The target is an alpha/beta fold hydrolase from Pseudonocardiaceae.

Target sequence: MAGEVMATDGVLLQVHESGRRGGPTVVCVHGYPDDHTAWGGVAAELAPRYHVVSFDVRGAGGSGQPRNRAAYRLDQLAADLTAVIDAASPDRSVHLLAHDWGAIQVWHALTGESLRAATSALRRARRREISDVRPSPQRHRAR

Starting binder sequence: MSRRRLRGRDPPPDLTDASVHVFEYTAEDGSAPEPIILIGAFGSRRVSPATRRAALREAVRALLR

Computed backbone of the complex, before any changes:
Amino acid sequence: MAGEVMATDGVLLQVHESGRRGGPTVVCVHGYPDDHTAWGGVAAELAPRYHVVSFDVRGAGGSGQPRNRAAYRLDQLAADLTAVIDAASPDRSVHLLAHDWGAIQVWHALTGESLRAATSALRRARRREISDVRPSPQRHRAR
Amino acid sequence: MSRRRLRGRDPPPDLTDASVHVFEYTAEDGSAPEPIILIGAFGSRRVSPATRRAALREAVRALLR
Repeated sequence: MAGEVMATDGVLLQVHESGRRGGPTVVCVHGYPDDHTAWGGVAAELAPRYHVVSFDVRGAGGSGQPRNRAAYRLDQLAADLTAVIDAASPDRSVHLLAHDWGAIQVWHALTGESLRAATSALRRARRREISDVRPSPQRHRAR
Repeated sequence: MSRRRLRGRDPPPDLTDASVHVFEYTAEDGSAPEPIILIGAFGSRRVSPATRRAALREAVRALLR
């Protein structure tokens, strides 16, 4: 179906696009108990310059609502975000705009050198490389 | 906070209010930084609708500059 992304565990996520398709992409992550519509005003203001992408986080809006609490762990939410980014902007990094629980999800995704650090979009969006500090191998073993 | 690369489980910034946190990441090839904009975890209990709108406007301004 148009505007759907399948998560790694088969949950379907409803994805909404607006704005300038050729522009840089902003992915918006809503909080609790909202859905993607929380971004409507922001999307309208950004639309002349940006490709604006929002989605309903699992359990919200039109997205799947698995009953198992383990389906809502932060690692799965980060995988959902990665899947949306890869679908909306497979070849270019994105800006991330998030609030409330969405900001916690994004922070988790950016600060874990977990599976999500391997995706090109998140990796490019969060890299600032001037330091010679080396990553710790222990951080990415939490699969 | 240091500019070092992510390591271990760094705590999140204080996201309990409507503060706008802007992080800029430079691609490894030295191209222009790409902002990542986080707005605080201001659930309904902590922040008025007006304060939420102001924070969202600030985030939009960061993206439009």

All structures and changes in binding described here are computed predictions, and none has been checked by measurement.

## Trial 1: G8N/Y25A/A41V

In the starting binder, Y25 rests against target A125 and R126, while loop residues G8 and A41 only graze target T111 and D100, respectively. The swaps appear detrimental to predicted binding, and the starting design remains the parent. No reliable pose emerges, so losing the tyrosine's surface is only one possible cause.

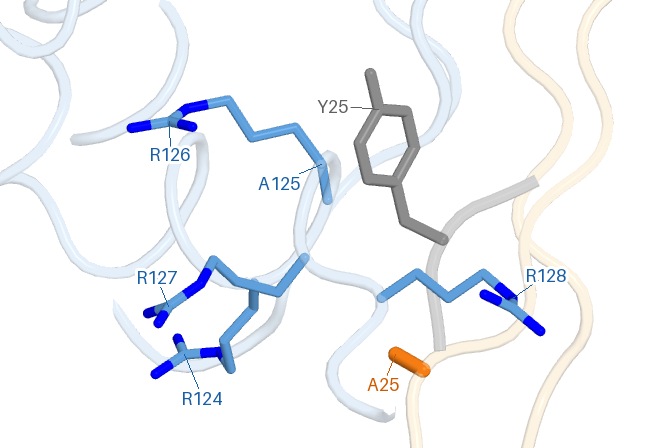
Y25A is overlaid on the parent's pose near target R124 to R128, with the old side chain gray, the new one orange and target residues blue. In every panel, a dashed line is a polar contact in that particular model; some don't hold up in repeat predictions, and the text doesn't count them.

## Trial 2: E34H/L64F

Binder E34, on the second strand, lies against target H95. Helix residue L64 contacts target L46 and makes a backbone hydrogen bond to target R49. With these swaps, the target is predicted to be engaged worse than by the parent. The variant cannot be placed with confidence, leaving the cause unresolved.

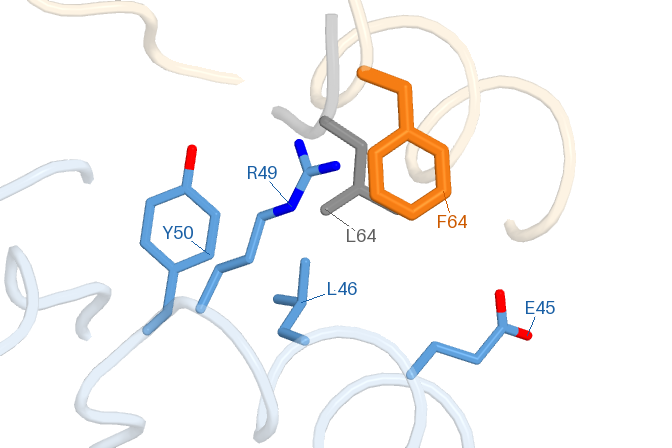
L64F is overlaid on the parent's pose beside target E45, L46, R49 and Y50.

## Trial 3: G8P/P12M/Y25R

Binder G8 grazes target T111, loop residue P12 lies on target W107, and Y25 meets target A125 and R126. With the swaps in place, the modelled binder appears to outbind the parent, and it becomes the new parent.

In a shifted pose, M12 reaches target I104 as well as W107, R25 moves to target L110, and binder D10 also settles on W107. Fuller coverage of this hydrophobic helix face may explain the gain, although no swap is isolated.

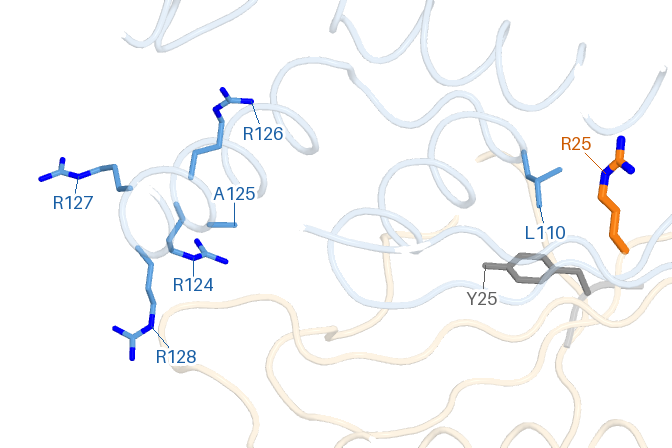
Y25R is shown with target L110 and R124 to R128.

## Trial 4: F23Y/P35R

Binder F23, on the first strand, contacts target W107, and P35, on the second, contacts target H95. The pair appears beneficial to predicted binding and is carried forward.

Y23 stays on W107. R35 hydrogen-bonds to target Y50 and makes backbone hydrogen bonds with target H95 and L96. Proline lacks an amide hydrogen, so replacing it plausibly lets the binder's strand pair more fully with the target's.

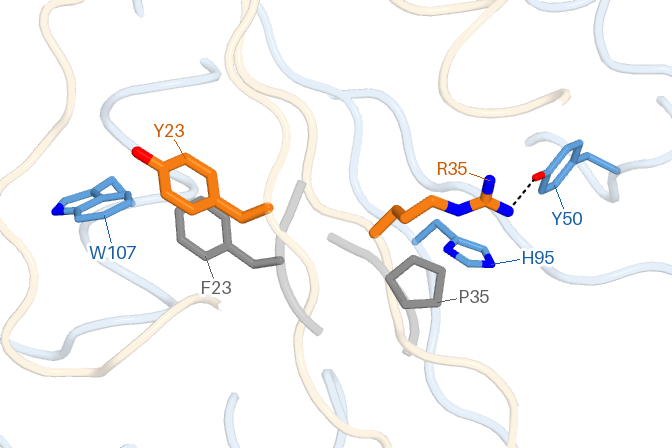
P35R and F23Y are shown with target Y50, H95 and W107.

## Trial 5: D10S/R45M/L63R

Binder D10 touches target W107, and loop residue R45 has no stable partner. Helix residue L63 nestles among target L46, Y50 and H95, with a backbone hydrogen bond to Y50. The swapped binder is predicted to engage the target worse than the parent does.

S10 keeps its contact and M45 gains none, but R63 loses all of leucine's. A charged side chain probably suits this largely nonpolar site poorly.

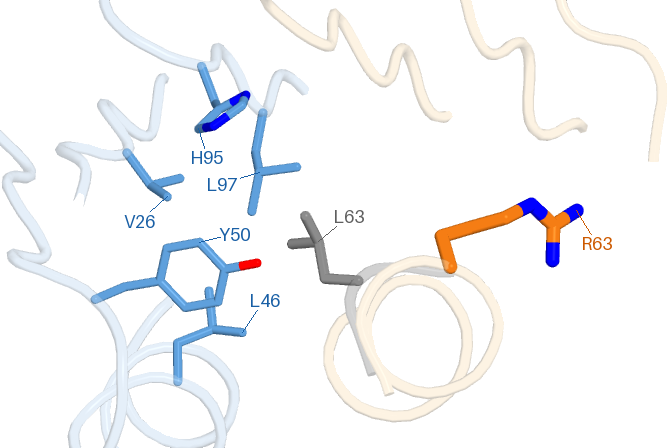
L63R is shown with target V26, L46, Y50, H95 and L97.

## Trial 6: D14Q/L38Y/G40S

Binder L38, on the second strand, sits against target A103, V106 and W107. G40 brushes target H99 and D100, and D14 makes no lasting contact. In the prediction, the variant falls far short of the parent. No dependable pose is available, but crowding from the larger side chain at 38 or 40 is plausible.

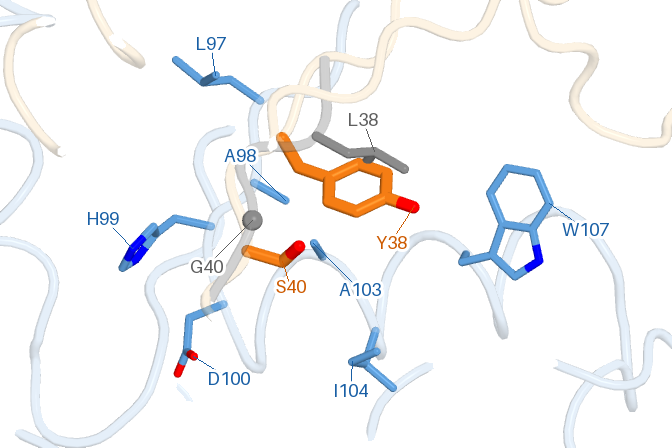
L38Y and G40S are overlaid on the parent's pose near target H99, D100, A103 and W107.

## Trial 7: F42P/R45V

Binder loop residue F42 leans on target H99, while R45 has no steady partner. The swaps appear inconsequential for predicted binding, and the parent is kept. Neither new residue holds a contact, suggesting that the phenylalanine's contribution is dispensable.

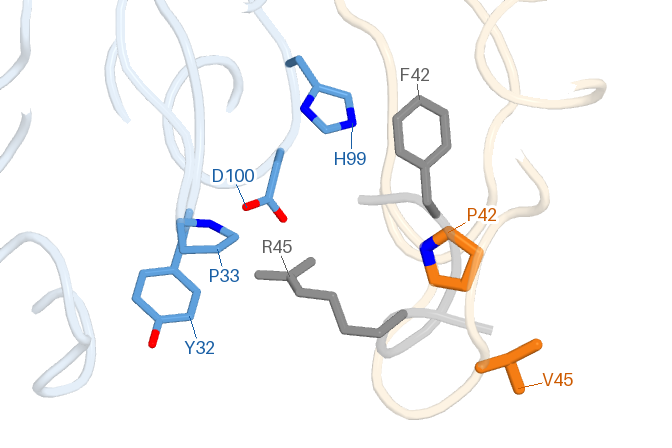
F42P and R45V are shown near target Y32, P33, H99 and D100.

## Trial 8: P8G/Y23F

These swaps restore starting residues where binder P8 skims target T111 and Y23 contacts target W107. The target is predicted to be engaged about as well as by the parent, which is retained. Both contacts persist. The earlier gains therefore probably owe little to the proline at 8 or the hydroxyl at 23.

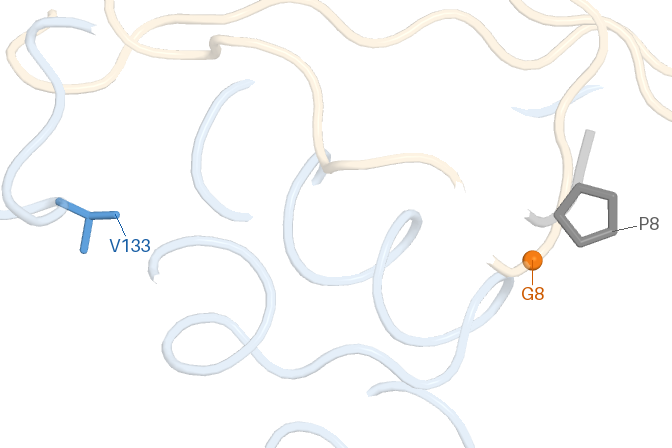
P8G is shown with target V133.

## Trial 9: L6Y/L15A

In the binder's N-terminal loop, L6 covers target W107 and L110, and L15 covers target A103 and I104. The modelled variant appears to underperform the parent.

Y6 finds no stable contact, A15 only grazes target R123, and binder D10 leaves W107. The leucines likely help hold this loop on the hydrophobic helix, though their roles are not separated.

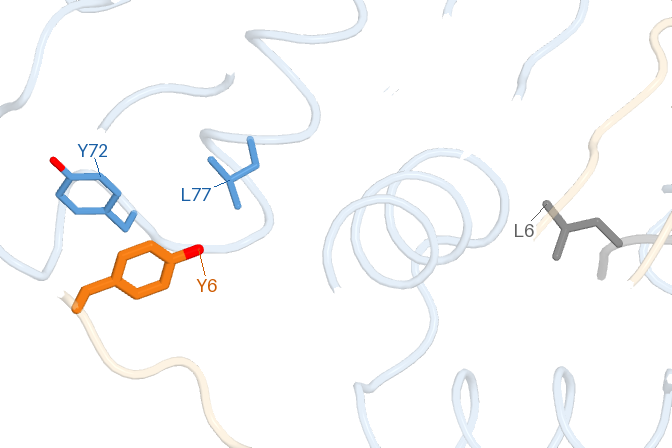
L6Y is shown near target Y72 and L77, with the parent overlaid on the new pose.

## Trial 10: R25P/L63I

Binder R25 now only brushes target L110, while L63 contacts target L46, Y50 and H95. The pair appears detrimental to predicted binding.

I63 keeps L46 and Y50 but trades H95 for target V26, and binder L64 loses its hydrogen bond to target R49. P25 has no steady contact. Proline may disturb the first strand, or the beta-branched isoleucine may seat the helix less well.

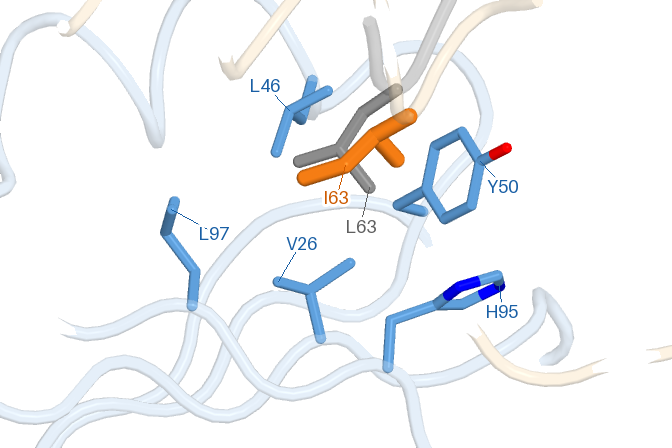
L63I is shown with target V26, L46, Y50, H95 and L97.

## Trial 11: Y23W/R65A

Binder Y23 lies on target W107, and the terminal R65 makes only glancing contact with target R49. Predicted engagement is about as good as with the parent, which stays. Both contacts remain, so position 23 seems to accept any of the aromatic rings tried.

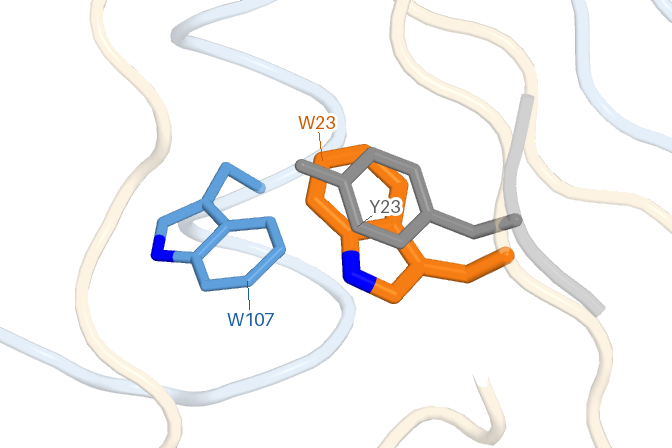
Y23W is shown with target W107.

## Trial 12: P33H/E34W

Binder P33 grazes target H95, and E34 rests on target S93 and hydrogen-bonds to it. The modelled variant appears to match the parent and is not adopted. H33 remains peripheral, while W34 gives up the hydrogen bond and spreads over target S93, V94 and H95. The added surface may offset the lost bond.

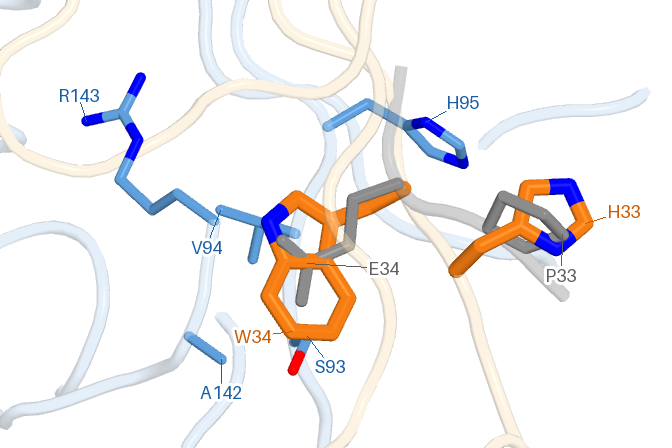
E34W and P33H are shown with target S93, V94, H95, A142 and R143.

## Trial 13: I36V/V60P

Binder strand residue I36 contacts target L96 and L110, and helix residue V60 contacts target V42 and E45. The swaps appear to weaken predicted binding.

V36 keeps the same partners. P60 exchanges E45 for target L46, and binder L56 slips off target V42. Proline probably distorts the helix, although the smaller side chain at 36 may also contribute.

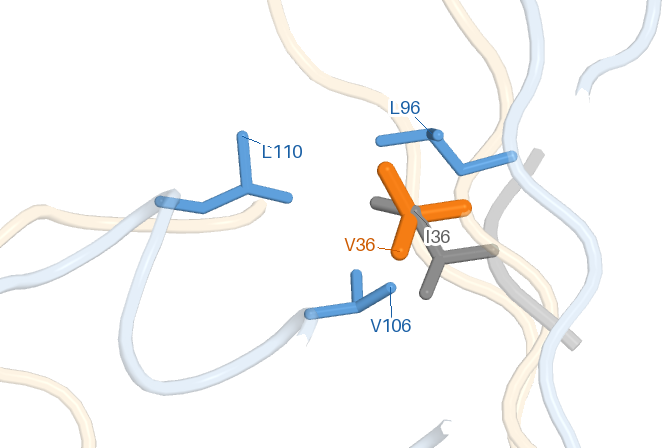
I36V is shown with target L96, V106 and L110.

## Trial 14: R9D/F42L

Binder loop residue R9 has no stable partner, and F42 touches target H99. With the swaps, the target is predicted to be engaged better than by the parent, and this variant becomes the parent.

D9 is likewise unpaired, L42 stays on H99, and binder G40 gains a backbone hydrogen bond with target D100. The smaller leucine may let the loop settle closer, or the charge reversal may suit the arginine-rich target. Neither effect is isolated.

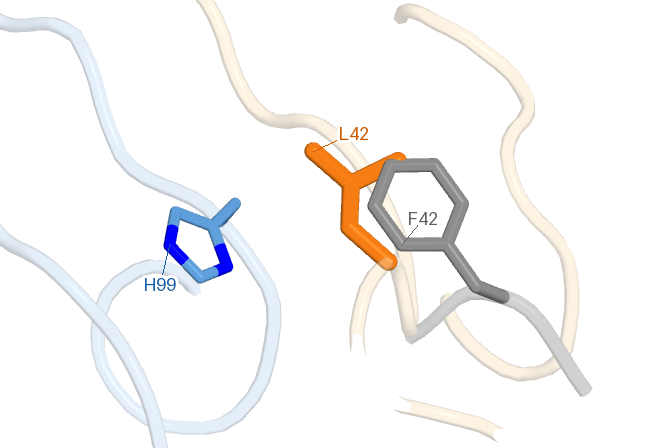
F42L is shown with target H99, with the previous parent overlaid on the new pose.

## Trial 15: V60Y/L63Y

On the binder's helix, V60 meets target V42 and E45, and L63 meets target L46, Y50 and H95. The variant is predicted to underperform the parent by a wide margin.

Y60 contacts V42 and L46, but Y63 loses its hold. The hydrogen bonds from binder L64 to target R49 and from binder G40 to target D100 disappear, and a new salt bridge between binder R61 and target E45 does not compensate. The rings are probably too bulky for this helix face.

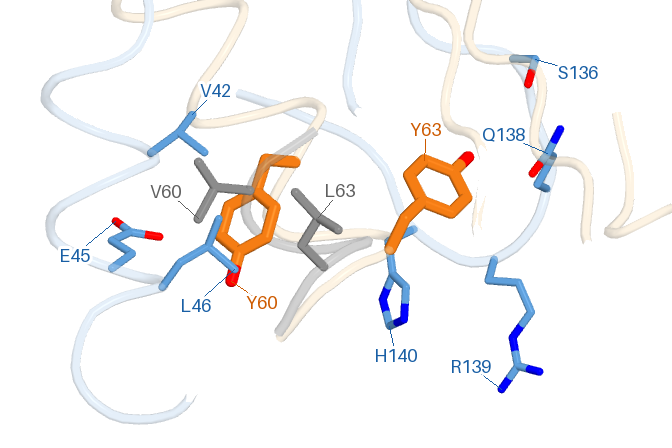
L63Y and V60Y are shown near target V42, E45 and L46, with the parent overlaid on the new pose.

## Trial 16: A41S/R45K

Binder loop residues A41 and R45 lightly touch target D100 and D132, respectively. The swaps appear to make little difference to predicted binding, and the parent stands. S41 still grazes D100, and K45 is unpaired. Binder G40 loses its hydrogen bond to D100, so that bond alone is unlikely to be decisive.

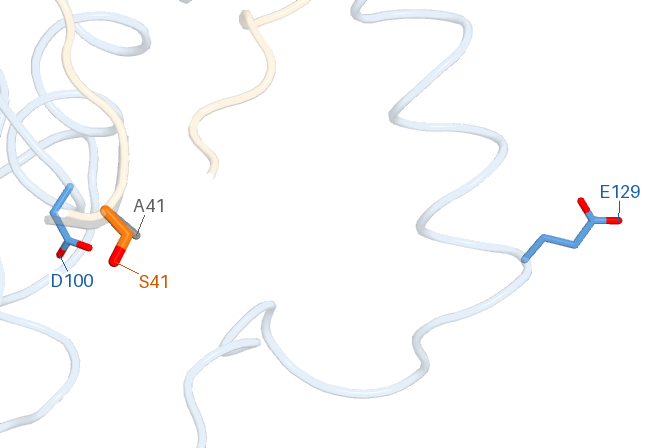
A41S is shown with target D100 and E129.

## Trial 17: D10N/E34D/G40N

Binder D10 contacts target W107, E34 engages target S93 and V94, and G40 pairs with the backbone of target D100. The variant is predicted to engage the target far worse than the parent does.

N10 and D34 keep their partners, whereas N40 detaches and binder L42 moves off target H99. Together with trial 6, this suggests that the loop needs glycine's small size or flexibility at 40, although neither trial changes that position alone.

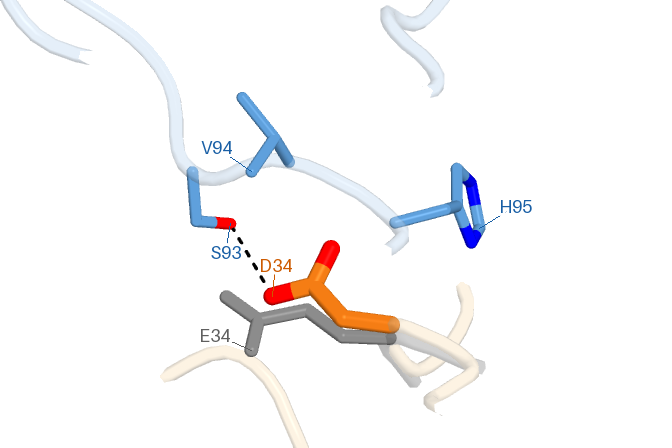
E34D is shown with target S93, V94 and H95, with the parent overlaid on the new pose.

## Trial 18: T16Q/I37M

Binder T16 has no lasting contact. I37 rests on target L97 and pairs with the backbone of target L96 and A98. The modelled variant appears to underperform the parent.

Q16 is unpaired and M37 preserves the local contacts, but the bond between binder G40 and target D100 is lost, as is the salt bridge between binder R52 and target D34. Isoleucine's preference for strands may matter, though the contacts at the swapped positions do not explain the decline.

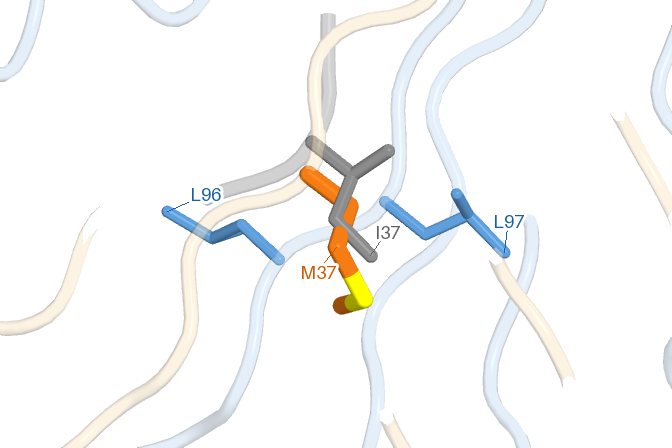
I37M is shown with target L96 and L97.

## Final design

The best design comes from trial 14 and carries G8P/R9D/P12M/F23Y/Y25R/P35R/F42L. It is predicted to bind far better than the starting binder, with a confidently modelled interface.

Final binder sequence: MSRRRLRPDDPMPDLTDASVHVYERTAEDGSAPERIILIGALGSRRVSPATRRAALREAVRALLR

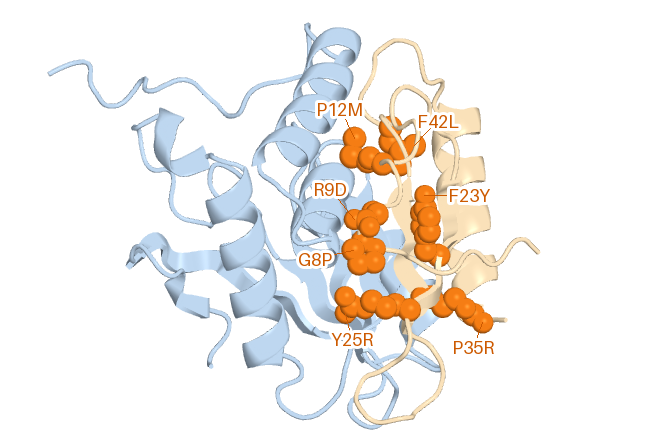
The final complex is shown with the target pale blue, the binder pale orange and side chains that differ from the start as orange spheres.

## What the predictions favor

The predictions favor a binder strand, residues 35 to 40, paired with the backbone of target H95 to D100. It benefits from a residue that can donate a backbone hydrogen bond at 35, aliphatic side chains at 36 to 39, and glycine at 40.

On one side, the target helix bearing A103, W107 and L110 is best covered by nonpolar groups: binder L6, M12, P13, L15, L38 and an aromatic ring at 23. On the other, target V42, L46 and Y50 favor an intact binder helix with modest aliphatic side chains at 56, 60, 63 and 64, especially leucine at 63. Binder R52 adds a salt bridge to target D34.

Binder positions 8, 33, 41, 45 and 65 appear tolerant of at least some swaps. Although every trial combines swaps, the predictions argue against proline at 25, 35 or 60, tyrosine at 38, any side chain at 40, replacing the loop leucines at 6 and 15 together, and charge or aromatic bulk at 63.